# Fitting a helix to a mixed polar and nonpolar surface

How does a binder cover exposed hydrocarbon and aromatic groups when amides, charges and backbone atoms lie among them? Burying nonpolar surface is generally favorable, but polar groups that lose their water need new partners. This is the problem facing an 82-residue minibinder against 2-amino-4-hydroxy-6-hydroxymethyldihydropteridine pyrophosphokinase from Cardiobacteriaceae. All structures here are modelled, so every effect on binding is a prediction, not a measurement.

Target: MHQHHTWIAFGSNQDQPIQQLLVARNRLAQHSGVTEIKASSLYKTPPWGYEQQPDFYNAVIHYKTNLSPLKLLELLQTIEQEQHRMRTIKNGPRTLDLDILLFDNETLETDLLTLPHPRMHERAFVIQPLTEISPNICIGKYGKAEALLKQLDTSHQTKLKIEYWK

Starting binder: MSFDEILKAAEEMAKIVKRERITGEEVKENKKLLKKAKRDLKKIEKEGGKDDPGAREYLKAKVLLNLIEYMLLEREEELRRQ

This is the structural model for those sequences.
Amino acid sequence: MHQHHTWIAFGSNQDQPIQQLLVARNRLAQHSGVTEIKASSLYKTPPWGYEQQPDFYNAVIHYKTNLSPLKLLELLQTIEQEQHRMRTIKNGPRTLDLDILLFDNETLETDLLTLPHPRMHERAFVIQPLTEISPNICIGKYGKAEALLKQLDTSHQTKLKIEYWK
Amino acid sequence: MSFDEILKAAEEMAKIVKRERITGEEVKENKKLLKKAKRDLKKIEKEGGKDDPGAREYLKAKVLLNLIEYMLLEREEELRRQ
Repeated sequence: MHQHHTWIAFGSNQDQPIQQLLVARNRLAQHSGVTEIKASSLYKTPPWGYEQQPDFYNAVIHYKTNLSPLKLLELLQTIEQEQHRMRTIKNGPRTLDLDILLFDNETLETDLLTLPHPRMHERAFVIQPLTEISPNICIGKYGKAEALLKQLDTSHQTKLKIEYWK
Repeated sequence: MSFDEILKAAEEMAKIVKRERITGEEVKENKKLLKKAKRDLKKIEKEGGKDDPGAREYLKAKVLLNLIEYMLLEREEELRRQ
């Protein structure tokens, strides 16, 4: 059985966002095709663009998996749909975002999935938690996470120290 | 607690935190049980070492106990606001 390494971004700003992330993490932990290796701290970022939106909470988790990238994507979409259906607003905003950032050293560009995740290298809320758990990981042609972090503005992000995430 | 006892405790705590109504005493009792379960799980992980065949199951239990902890804290806050 071939094992792969993948990094998944977790994000939510809706409907008890910390609970959404904990439920998703538990759902993935229970799936036989993935094994959690290391989780970043939980981070909080104030809203950007629209006033009145809640704070954004996010983390990055490193997994091993025997799933293909497309099967992993399908699993993540299933989890997102499960948590979305617990809302009363049928076409409201997503309660949870789960994104594949990296899958081994693969480069993939299809209608369904792009690896490395597009524009992750520009996003402090991705690069900071990724660097926390995998500072030397390379993001395609953009170099190491640690080097990218030095170029990004992280002043608006708060690393949370909460025992129920670690 | 043994690992099986930890799993049983987690199942019972999960049921209690999901109920429509919960008392302050139930929150306090379950917070104590949760602390003990997390402490004992950590001991089991340490005793098993890095090649323990149960390591995956211990991680699954840890993630579940963390979710229960969050839910208990939410229920505690709800009671304070009443």

The binder engages through helix 3. Its V63, L67 and Y70 lie along a target helix, N66, E69, Y70 and L73 gather around target Y164, and R56 hydrogen-bonds to target H31, V34 and T35. Each round changes the incumbent, the best design so far. Residues belong to the binder unless marked as the target's.

## 1. M71Y

What does an aromatic ring do in place of this helix 3 methionine?

Result: M71Y improves predicted binding and is kept. Methionine has no steady partner, whereas tyrosine rests against target Q19. The broad, rigid ring probably extends the interface where the flexible chain does not settle.

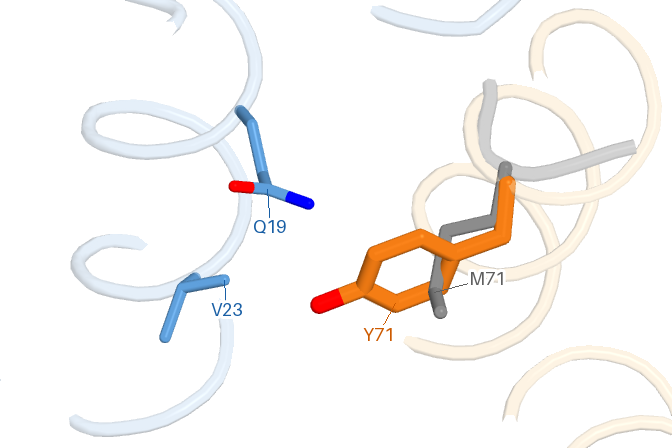
M71Y near target Q19 and V23, with the old side chain gray, the new one orange and target residues blue. Throughout, dashed lines are the polar contacts of just the one model drawn; the text counts only contacts that most of the models share.

## 2. R56H

What happens when a long arginine on helix 3 becomes a compact histidine?

Result: R56H leaves predicted binding essentially unchanged, and R56 stays. Arginine hydrogen-bonds to target T35 and the backbone of target H31 and V34, while histidine only leans on target T35. Those bonds may add little net benefit, since water competes for the same groups.

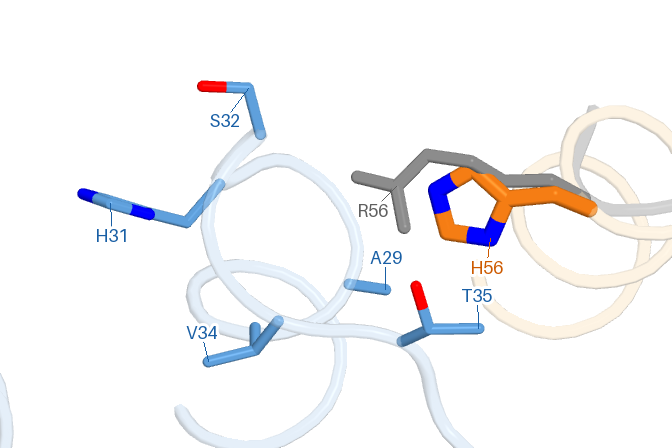
R56H beside target H31, S32, V34 and T35.

## 3. F3Y

Does adding a hydroxyl on helix 1 matter?

Result: F3Y scores about level with the incumbent and is dropped. Neither ring has a steady target contact. Elsewhere, K62 gains a hydrogen bond to the backbone of target K166, without evident benefit.

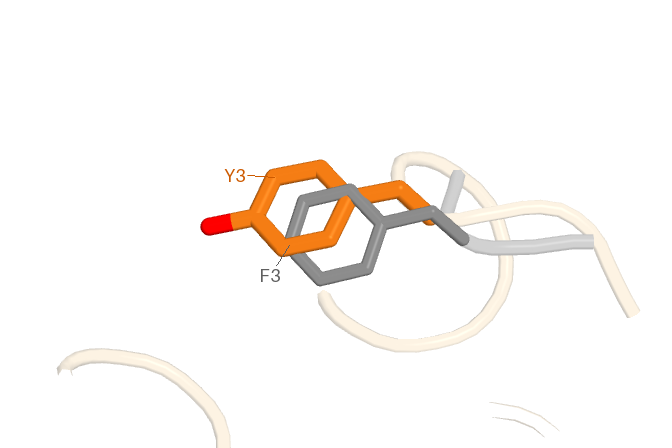
F3Y, with no target residue near enough to draw.

## 4. E69H

What follows when a helix 3 carboxylate becomes an imidazole?

Result: With E69H the modelled interaction gets stronger, and the change is kept. Glutamate touches target Y164; histidine touches both target Y164 and E163, and K38 gains a hydrogen bond to the latter's backbone. A largely neutral ring plausibly suits this acidic neighbor better than another negative charge does.

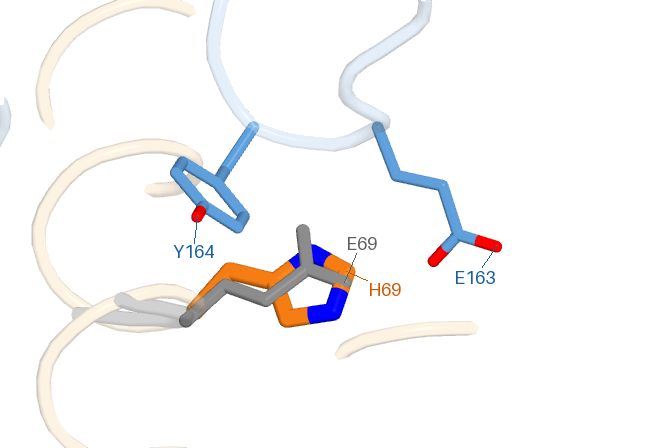
E69H beside target E163 and Y164.

## 5. L64K

How does helix 3 respond to a charge in place of leucine?

Result: L64K scores far below the incumbent and is discarded. Both side chains merely graze target N26, so direct contacts do not explain the drop. K38 loses its backbone bond to target E163, and leucine may help support the binder's own fold.

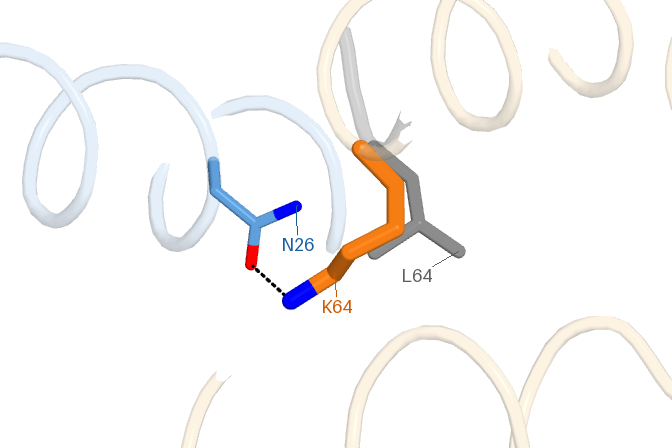
L64K beside target N26.

## 6. R56N+N66T

What comes of shortening two polar side chains on helix 3 together?

Result: R56N+N66T sharply reduces predicted binding, so neither change is kept. N56 loses arginine's hydrogen bonds and only brushes target T35. T66 touches target Y164 as asparagine does, while K38 loses its bond to target E163. Threonine's branching may sit poorly in the helix, but the two effects cannot be separated.

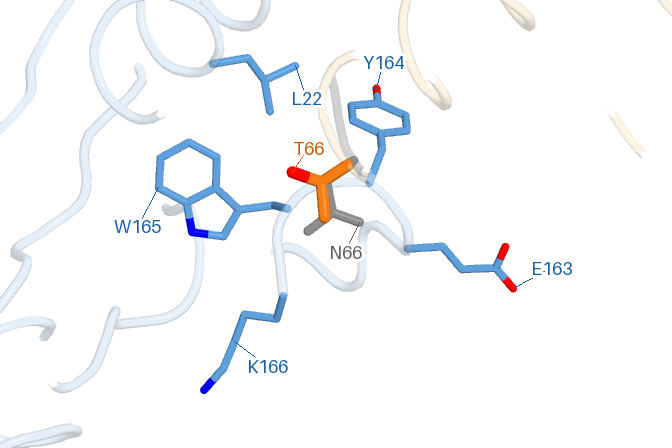
N66T among target L22, E163, Y164, W165 and K166.

## 7. N66E

What if position 66 alone changes, to an acid?

Result: N66E underperforms by a wide margin in silico, and N66 stays. Glutamate retains the contact with target Y164 and adds target K166. K62 gains a backbone bond to that same target lysine, but also approaches the like-charged target R25. This repulsion, or the cost of partly burying a carboxylate, may outweigh the added contacts.

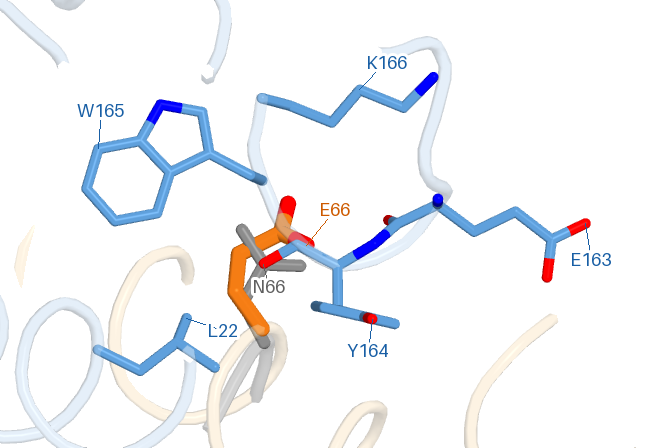
N66E with target E163, Y164, W165 and K166.

## 8. K60Y

How does tyrosine fare in place of a helix 3 lysine?

Result: The modelled interaction gets much weaker with K60Y, which is dropped. Lysine lies against target Q30, and tyrosine covers both target Q30 and A29. These contacts leave the loss unexplained, though lysine's charge or flexibility may matter.

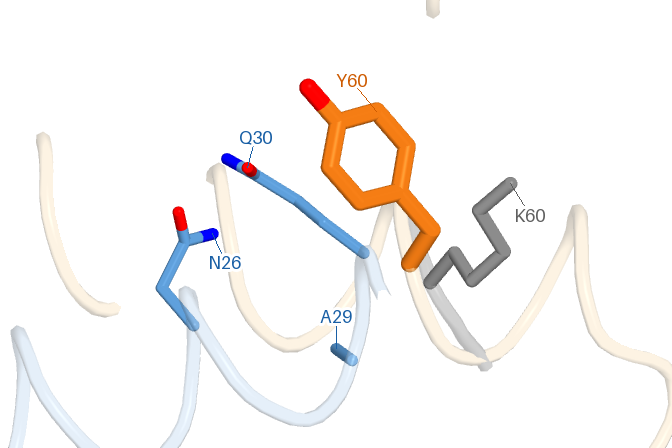
K60Y near target N26, A29 and Q30.

## 9. A14H+L59M

What do a histidine on helix 1 and a methionine on helix 3 do together?

Result: A14H+L59M scores above the incumbent, and both changes carry forward. Position 14 has no steady target contact before or after, and M59 lies against target E36 as leucine does.

Elsewhere, R56 meets target S32, L67 meets target V23 and K62 bonds to the backbone of target K166, while the backbone bonds from K38 to target E163 and R56 to target V34 disappear. Flexible methionine may let the helix settle differently, but neither change can be credited alone.

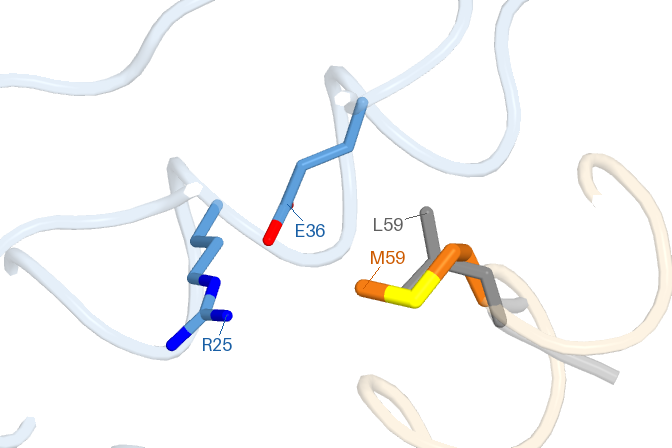
L59M near target R25 and E36.

## 10. N66W

What does a large aromatic side chain do at position 66?

Result: Predicted binding is greatly reduced by N66W, so asparagine remains. Tryptophan adds target L22 and W165 to the contact with target Y164. However, V63 loses target A29, H69 loses target E163 and K62 loses its bond to target K166. The bulk seems to gain local contact by displacing its neighbors.

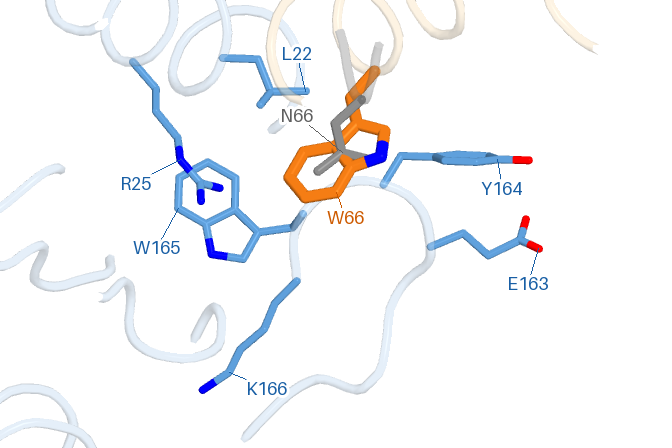
N66W among target L22, R25, Y164 and W165.

## 11. R56T

How does a small alcohol compare with arginine at position 56?

Result: R56T scores about the same as the incumbent, which stays. Threonine still touches target T35 but gives up target S32 and the backbone bond to target H31. K60 trades packing against target Q30 for a backbone hydrogen bond, and K62 loses its bond to target K166. Arginine's reach appears dispensable.

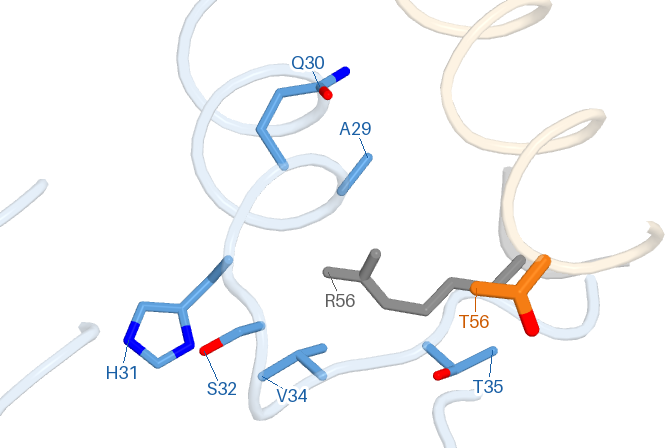
R56T near target Q30, H31, S32 and T35.

## 12. R56P

And what of proline at the same position?

Result: The modelled interaction holds steady with R56P, and the change is not adopted. Like threonine, proline keeps only target T35 among arginine's partners. Proline often disrupts helices, so its tolerance here may reflect a location near the start of helix 3.

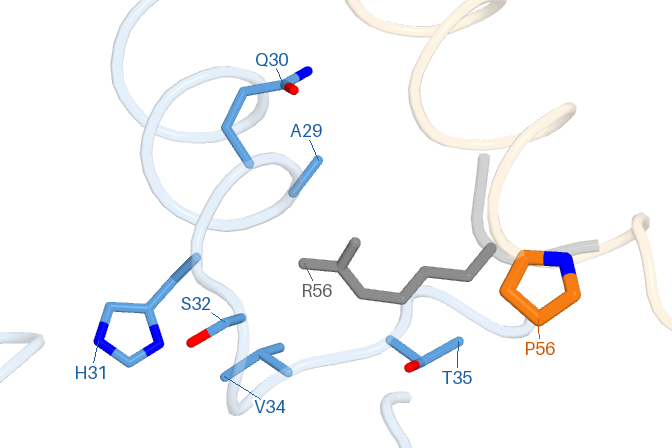
R56P near target H31, S32, V34 and T35.

## 13. Y70L

What happens when an aromatic side chain on helix 3 turns aliphatic?

Result: Y70L leaves predicted binding about where it is, and Y70 stays. Leucine touches the same target residues, I18, Q19, L22 and Y164, while E74 gains a hydrogen bond to target Q19. Nonpolar coverage seems to count for more here than aromaticity.

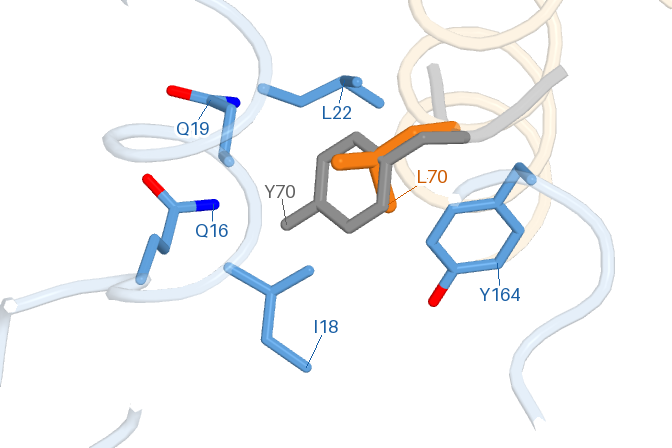
Y70L among target I18, Q19, L22 and Y164.

## 14. R56H

How does histidine at 56 fare now that the binder also carries E69H and A14H+L59M?

Result: R56H outperforms the incumbent in silico and is kept. Histidine preserves the contacts with target S32 and T35, and replaces the backbone bond to target H31 with hydrogen bonds to target T35 and the backbone of target V34. Y70 also gains a hydrogen bond to target Q19.

In round 2, histidine makes neither of its two bonds. The intervening changes may position the short ring within bonding distance, so a neutral change can deserve another test in a new background.

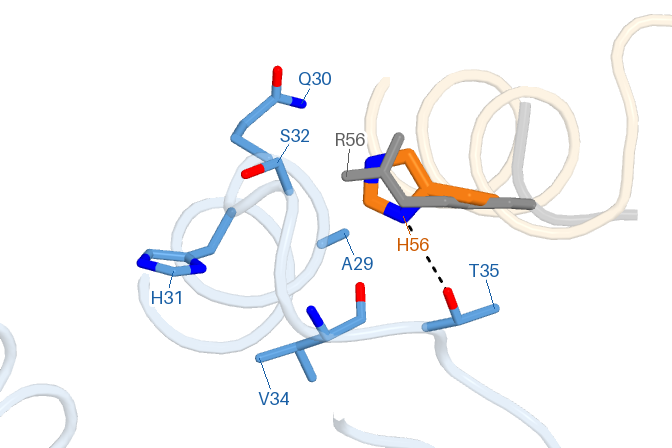
R56H with target H31, S32, V34 and T35.

## 15. H56F+L64N

What if position 56 turns nonpolar while position 64 turns polar?

Result: H56F+L64N scores far below the incumbent and is discarded. Phenylalanine touches target T35 but loses target S32 and histidine's hydrogen bonds, and Y70 loses its bond to target Q19. N64 skims target N26, as leucine does, and also target Q30. Either change could be responsible, and round 5 shows that replacing L64 alone can be costly.

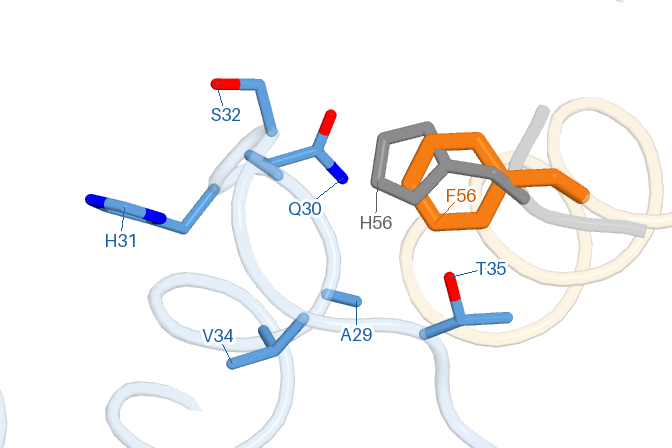
H56F near target S32, V34 and T35.

## 16. H56Y

How does a longer, hydroxyl-bearing ring compare at position 56?

Result: H56Y makes the modelled interaction weaker, so histidine stays. Tyrosine rests against target H31 and S32 and bonds to the backbone of target Q30, abandoning the bonds to target V34 and T35. Its polar tip probably reaches too far to reproduce histidine's geometry.

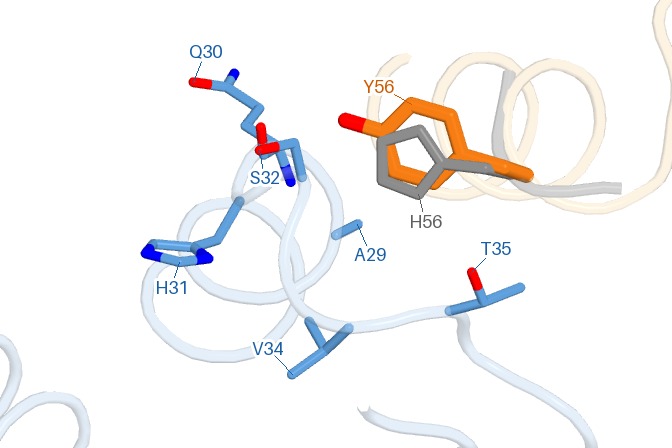
H56Y with target Q30, H31, S32, V34 and T35.

## 17. Y71F

What does removing the hydroxyl at position 71 do?

Result: Predicted binding is effectively unchanged by Y71F, and the incumbent stands. Both rings lie against target Q19, suggesting that the gain in round 1 comes from the ring rather than its hydroxyl.

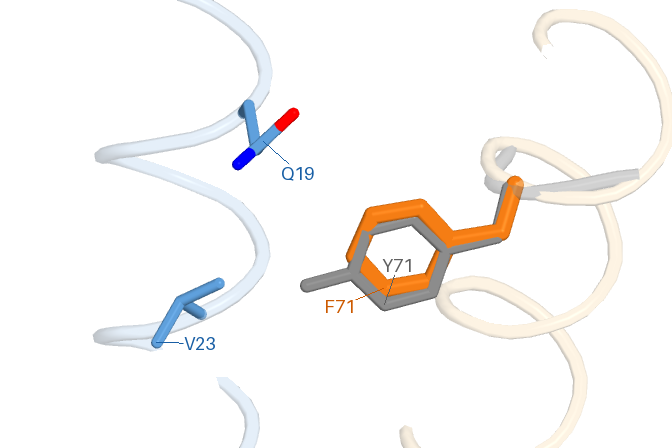
Y71F near target Q19 and V23.

## What does this target want from a binder?

The best design is the incumbent from round 14. It carries A14H+R56H+L59M+E69H+M71Y, scores far above the start and has a confidently predicted interface.

Final binder: MSFDEILKAAEEMHKIVKRERITGEEVKENKKLLKKAKRDLKKIEKEGGKDDPGAHEYMKAKVLLNLIHYYLLEREEELRRQ

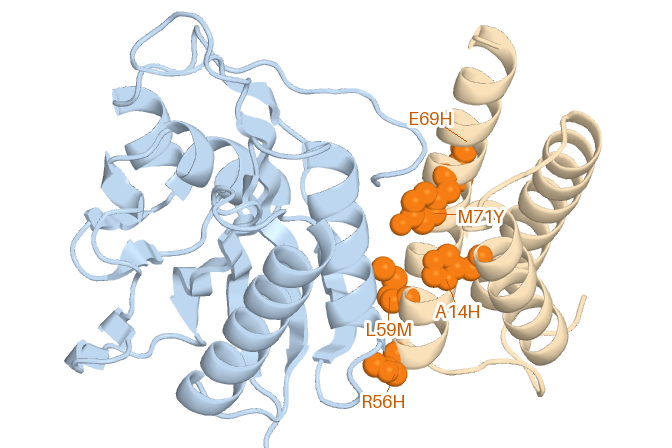
The final complex, with the target pale blue, the binder pale orange and side chains that differ from the start as orange spheres.

The predictions favor an interface carried by helix 3. Nonpolar V63 and L67 cover the target helix and L73 meets target Y164, although none is varied here. Position 70 accepts tyrosine or leucine against target L22 and Y164, and position 71 favors an aromatic ring against target Q19.

Around this core, the models prefer compact polar groups: histidine over glutamate at 69 beside target E163, asparagine at 66 against target Y164, and histidine at 56 when it can bond to target V34 and T35. M59, against target E36, is supported only together with H14.

The predictions argue against an acid or a bulky ring at 66, tyrosine at 56 or 60, and lysine in place of L64, however peripheral that leucine looks. Extra contacts alone do not ensure better predicted binding: each side chain has to suit its neighbors in size and charge.